Scientist: The target is a bacterial acylphosphatase: MTTAIHCLVRGQVQGVGYRAWCQGEAVTRGLSGWVRNRQSGDVETVLAGPSDIVNEMLAALWSGPAGASVSAVEGTPTEERPRGDFHVRPTV

The starting antibody Fv, numbered sequentially along each chain, is: VH: QVQLVQSGAEVKKPGASVKVSCKASGYTFTSFMIHWVRQAPGQGLEWMGRIIPKSGYTKYAPRLQDRVTMTRDTSTSTVYMELSSLRSEDTAVYYCARQNYEGIDYWGQGTTVTVSS VL: DVVMTQSPLSLPVTLGQPASISCKSSQSLSNTTGYASLNWFQQRPGQSPRRLIYWGSYRDSGVPDRFSGSGSGTDFTLKISRVEAEDVGVYYCMQNKRTPFTFGQGTRLEIK

This is the structural model for those sequences.
């Protein structure tokens, strides 16, 4: 079963290599989607793929790279259906 | 089918520790977070914290973080919650609960811990 | 911490009649996608909690369609269109937007 989840990651999550780490973890798991910084200080990501792998990736977002301090991961459904690769997008 | 089977009831004296186990089956253990939630007699539910079984990473409720430790054993698909320096107000039913991307979706049967002198 | 407030705390209902439970949060639970980080659980006497509703309004698998969730922002409602005897128990809302996850006080539904 496949799914697509939109996540906001809150905390001390910018300036610590979070986006690059997120992309690497998603690529390793074969997930489609994207990650970006928000001007609010949050990291925003869309994860698409098999539901068990998306669950594992969601749990990984709570850990983050060394130096990150994650206080929230807010996952909700999205109608977005990314395919192919996993991209880093510009800050908004 | 997803199951979370917890260890049996415990009776403890104040100042002791308790360690409750939660054995998971019917799914990929390392793909889902496990939460611990307790319920004092006649009271509501209190979130204690959670563990990410793949990494062992934990997050605890601030008011318990000095006394609670959560661990796991991936070879037996089991998580553990240990609460130290027990007080009578720690008397409760302790639940483990699984989280998927939607939220908490399955609960264990509960473990009664009674703290009495 | 996000404070979750349920009302009423005690809800006696006649069989076959509707029931409505309110849950209010101290902070918005709405996400940018329009869904809410708000869940409803049912706890029957002597049992573990069971998920009824997630994302504010999604009914869990196997939950009868007489249960529905609605609301957004800080105000949420669980409705039971026709109360049955098996619905006796305590109902909790829970937010999972921010740790620590927090529950409402519970609403005890009883048949009068």

Colleague: All structures and binding effects here are computed rather than measured, and may be mistaken.

Scientist: Does heavy-chain S31G/M33G make this a weaker binder?

Colleague: Yes, far weaker in the prediction. S31 forms a backbone hydrogen bond with target E56, and M33 rests against target A59 and W62. The variant has no reliable pose; the glycines may cost packing and loosen the loop.

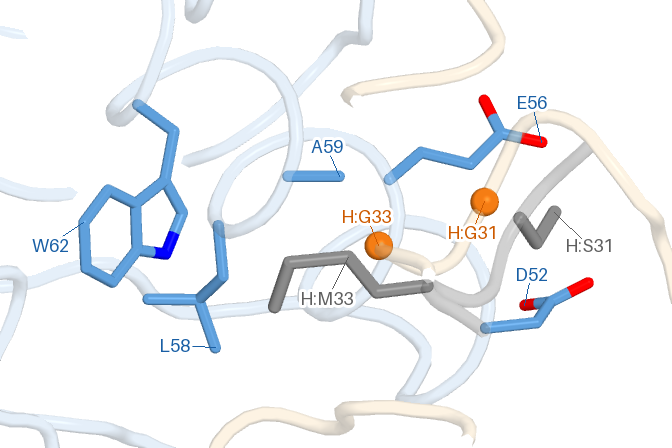
Heavy-chain S31G/M33G near target E56, A59 and W62, with old side chains gray, new ones orange and target residues blue. Only one of the repeated predictions is pictured each time, with dashes for its possible hydrogen bonds; the text counts only contacts that most of the models share.

Scientist: Would swapping to heavy-chain T30K with light-chain W55M improve our hit?

Colleague: No, a large predicted setback. T30 only grazes target E56, whereas W55 lies against target T76 and P77. Losing that broad ring could matter, but the pose is uncertain and neither change is isolated.

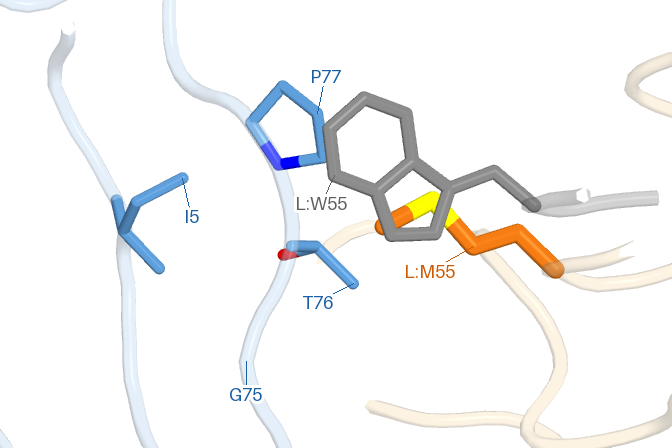
Light-chain W55M near target I5, G75, T76 and P77.

Scientist: Give a verdict on heavy-chain S55Y with light-chain W55N: tighter, looser or the same?

Colleague: Much looser, as modelled, with no dependable pose. Asparagine probably cannot cover target T76 and P77 as tryptophan does. Tyrosine might also crowd target S63, which the serine just brushes.

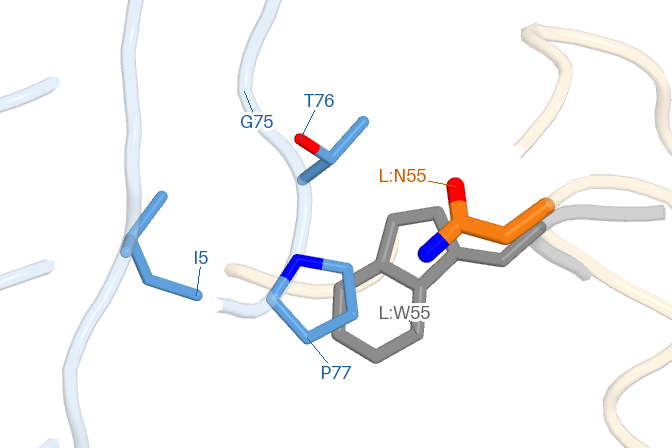
Light-chain W55N, overlaid on the earlier design's pose, near target T76 and P77.

Scientist: Is heavy-chain S31G alone likely to be harmful?

Colleague: Yes, harm is predicted, though less than with heavy-chain M33G included, suggesting the methionine contributes. The pose is unclear. Glycine could still make the backbone bond to target E56, so added flexibility may be the problem.

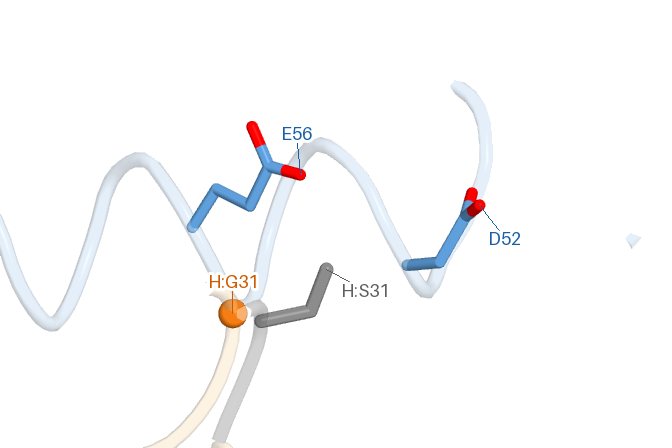
Heavy-chain S31G near target D52 and E56.

Scientist: Before I order light-chain T32G/R98Q, does it hurt binding?

Colleague: No, it is predicted to be essentially neutral. Glutamine removes a positive charge near target R10 but only skims target S71 and A72. Glycine gives up faint contact with target H6 and L8, and light-chain T33 loses its hold on target H6 and T76. Gains and losses may cancel, and the start remains the working design.

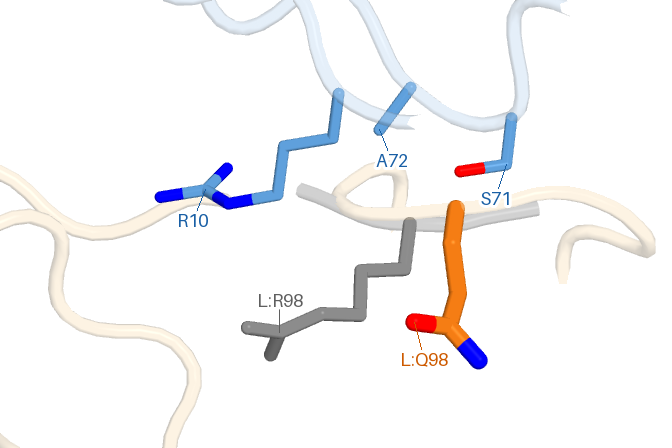
Light-chain R98Q near target R10, S71 and A72.

Scientist: Will heavy-chain F32A let the binder engage more strongly?

Colleague: No, less strongly, by the prediction. The phenylalanine ring sits against target N55. Alanine probably leaves a gap, though there is no trustworthy pose to show it.

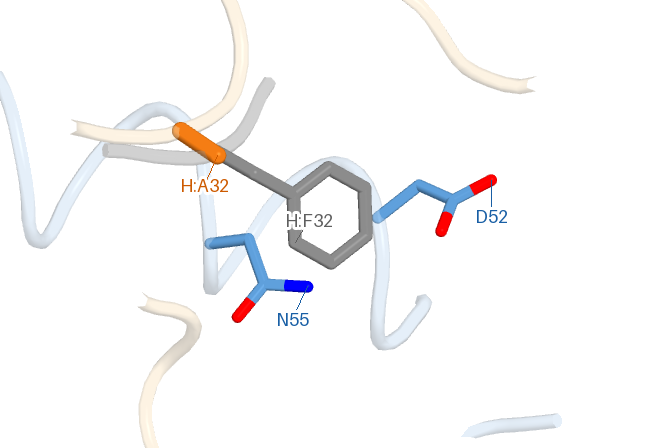
Heavy-chain F32A near target D52 and N55.

Scientist: Does light-chain N31T/K97N weaken the binder?

Colleague: Yes, it is predicted to be weaker, with an unresolved pose. N31 lightly touches target E74 and T76, while K97 forms a salt bridge with that glutamate. Neutral asparagine cannot replace the charge pairing, although either change could be responsible.

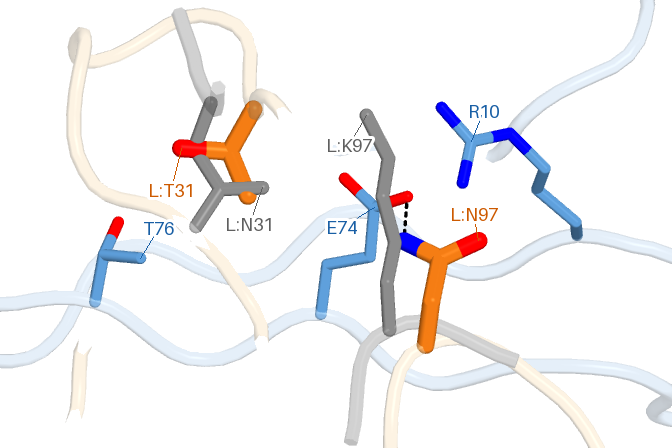
Light-chain N31T/K97N near target R10, E74 and T76.

Scientist: Would switching to heavy-chain T28Y with light-chain Y35S improve our hit?

Colleague: Yes, a predicted improvement, and this becomes the working design. Y28 leans on target D52, which threonine hardly reaches. S35 keeps contact with target P77 but not T76, and light-chain Y58 now meets that proline too. The gain could come from either change or both.

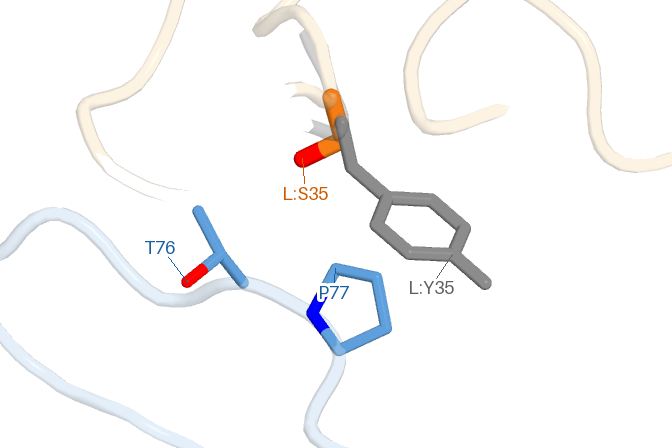
Light-chain Y35S near target T76 and P77.

Scientist: Your verdict on light-chain K97R: tighter, looser or the same?

Colleague: Far looser in the prediction, and the variant cannot be placed confidently. Lysine pairs with target E74 while sitting near the positive target R10. Arginine keeps the charge, so I infer that size and geometry matter too.

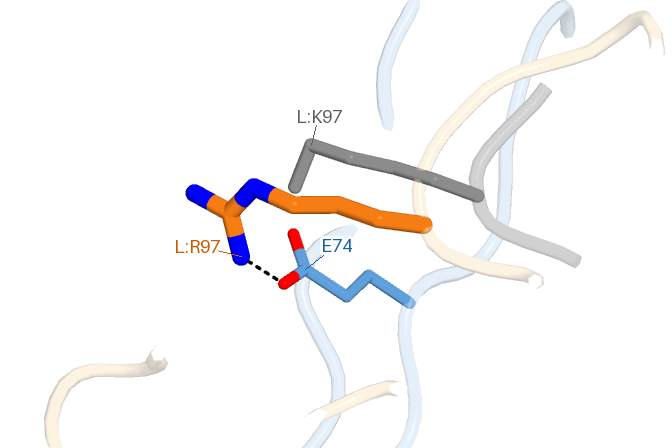
Light-chain K97R near target E74.

Scientist: Is heavy-chain F32Y likely to harm binding?

Colleague: No, it is predicted to help, and it joins the working design. The ring stays against target N55 and adds packing and a hydrogen bond with target D52. Together with the alanine result, this suggests the ring fills space while the hydroxyl reaches a polar partner.

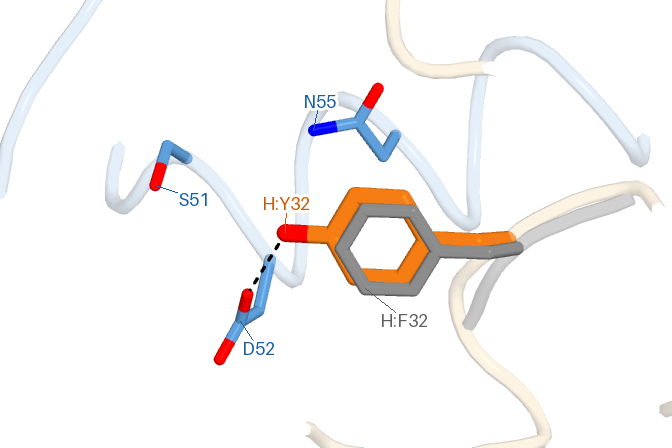
Heavy-chain F32Y near target S51, D52 and N55.

Scientist: Before light-chain T33L/S37F goes on the order sheet, does it hurt?

Colleague: No, predicted binding improves greatly, and both changes carry forward. Leucine gives up threonine's hydrogen bond to target T76 but still touches target H6 and T76, and adds L8. Phenylalanine covers target E74 and G75, where serine scarcely reaches the glutamate. Light-chain N31 also gains a hydrogen bond to target E74. Fuller coverage of these strands plausibly explains the gain, though each change's share is unknown.

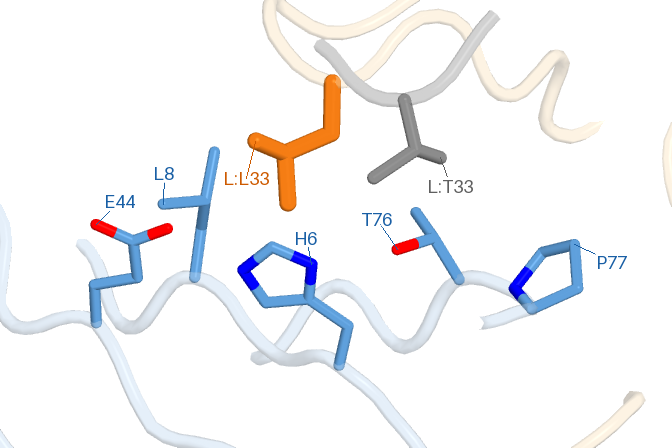
Light-chain T33L near target H6, L8 and T76.

Scientist: Will heavy-chain Y101I with light-chain L33H engage the target more strongly?

Colleague: No, far less strongly, as computed. Isoleucine keeps the backbone bond to target N55 and touches target I5 and L58, but loses tyrosine's hydrogen bond to target T3 and its packing against T3 and N55. Histidine retains target T76 while losing H6 and L8. Both sites seem to fit less well.

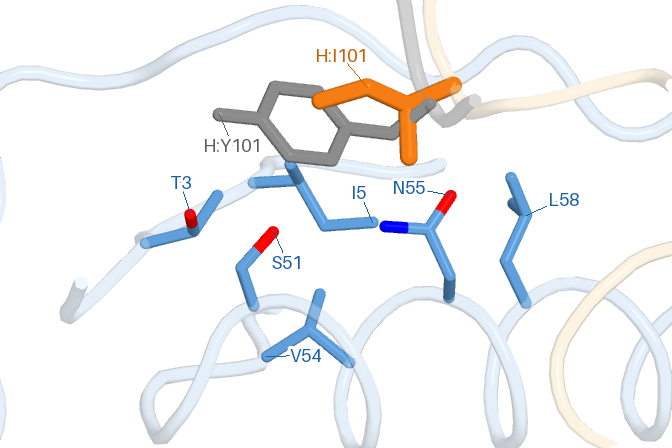
Heavy-chain Y101I near target T3, I5, N55 and L58.

Scientist: Does heavy-chain Y57N make it a weaker binder?

Colleague: No, a stronger one by prediction, so it enters the working design. The tyrosine by now has no stable target contact, whereas asparagine settles against target S63. Light-chain T99 and F101 meet target W62 as heavy-chain R50 leaves it, and T99 gains a backbone bond to target S71. The smaller residue may let neighboring loops seat better.

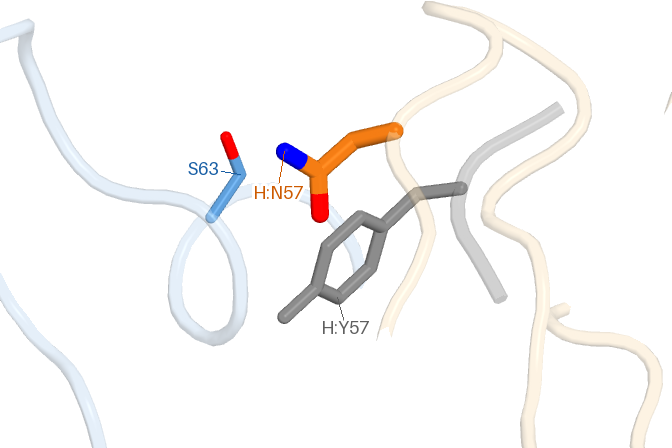
Heavy-chain Y57N near target S63.

Scientist: Would swapping the working design for its heavy-chain S31A variant be an improvement?

Colleague: No, a lateral move in the prediction, so serine stays. Alanine loses the hydrogen bond to the backbone of target D52, but keeps the packing there and the backbone bond to target E56, against which it now also rests. The hydroxyl appears dispensable, consistent with glycine's problem being flexibility.

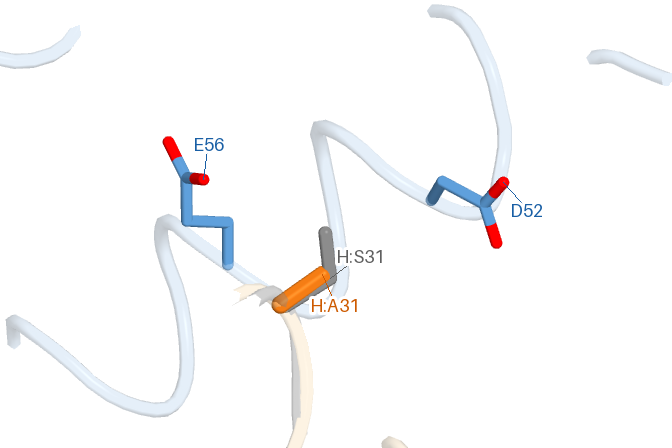
Heavy-chain S31A near target D52 and E56.

Scientist: And light-chain L33N/F37Y: tighter, looser or the same?

Colleague: Much looser, as predicted. Asparagine trades leucine's packing across target H6, L8 and T76 for a hydrogen bond to T76. Tyrosine adds hydrogen bonds to the backbone of target E74 and G75, where phenylalanine simply packs, but light-chain N31 and S35 lose theirs to target E74 and T76, respectively. The new polar contacts apparently do not repay those losses.

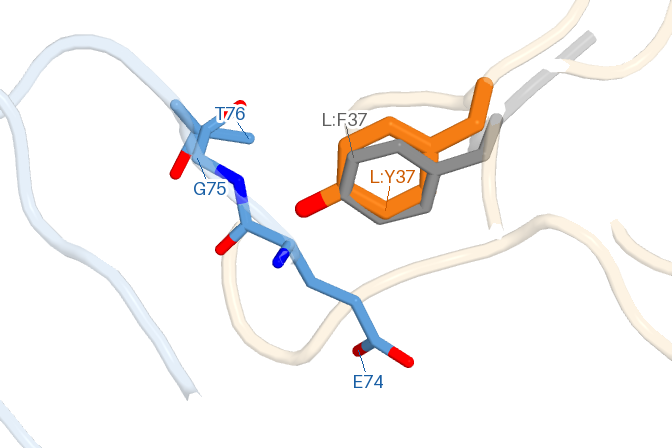
Light-chain F37Y near target E74, G75 and T76.

Scientist: Is heavy-chain Y28R likely to be harmful?

Colleague: No, it is expected to be neutral, and tyrosine stays. Both side chains lie against target D52, and arginine shows no salt bridge despite its opposite charge. Light-chain T99 loses its backbone bond to target S71 without an evident net cost.

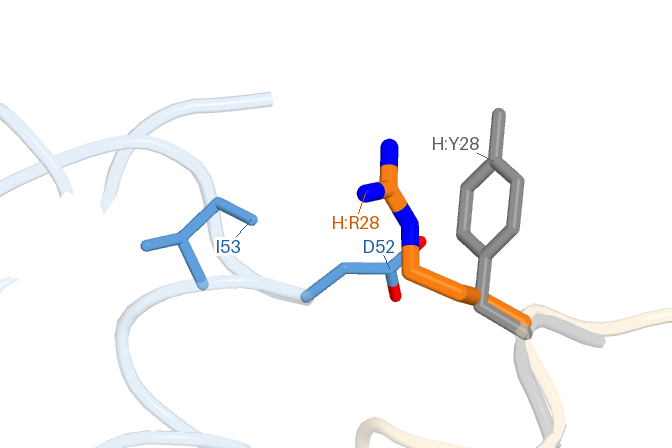
Heavy-chain Y28R near target D52 and I53.

Scientist: Which design is best overall?

Colleague: The one with heavy-chain T28Y/F32Y/Y57N and light-chain T33L/Y35S/S37F. It is predicted to bind far better than the start, with a confidently modelled interface.

Its sequence is: VH: QVQLVQSGAEVKKPGASVKVSCKASGYYFTSYMIHWVRQAPGQGLEWMGRIIPKSGNTKYAPRLQDRVTMTRDTSTSTVYMELSSLRSEDTAVYYCARQNYEGIDYWGQGTTVTVSS VL: DVVMTQSPLSLPVTLGQPASISCKSSQSLSNTLGSAFLNWFQQRPGQSPRRLIYWGSYRDSGVPDRFSGSGSGTDFTLKISRVEAEDVGVYYCMQNKRTPFTFGQGTRLEIK

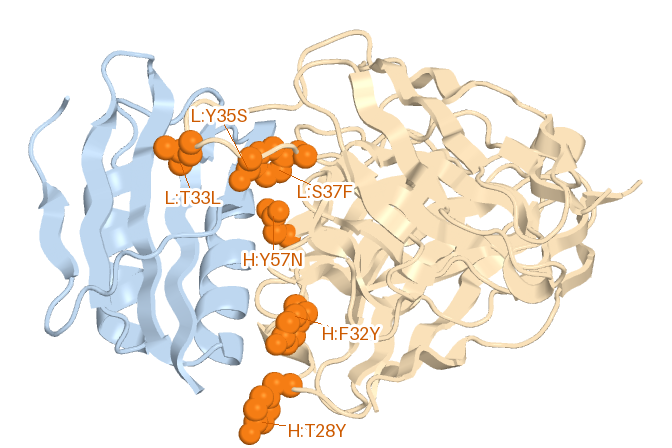
The final complex, with the target pale blue, the binder pale orange and side chains that differ from the start as orange spheres.

Scientist: What does this target want from a binder?

Colleague: On the heavy chain, the predictions favor tyrosines at 32 and 101, combining packing and hydrogen bonds around target D52, N55 and T3. They favor keeping M33 against target A59 and W62, and asparagine over tyrosine at 57. Position 31 accepts serine or alanine, and 28 accepts tyrosine or arginine.

On the light chain, they favor hydrophobic L33 and F37 over the target's strands, W55 beside target P77, and lysine at 97 paired with target E74. The support for heavy-chain 101 and light-chain 33, 37 and 55 comes only from paired changes, so it is less certain.

They argue against glycine at heavy-chain 31 and probably 33, removing the ring at heavy-chain 32, arginine at light-chain 97, and trading hydrophobic coverage of the strands for extra polar groups.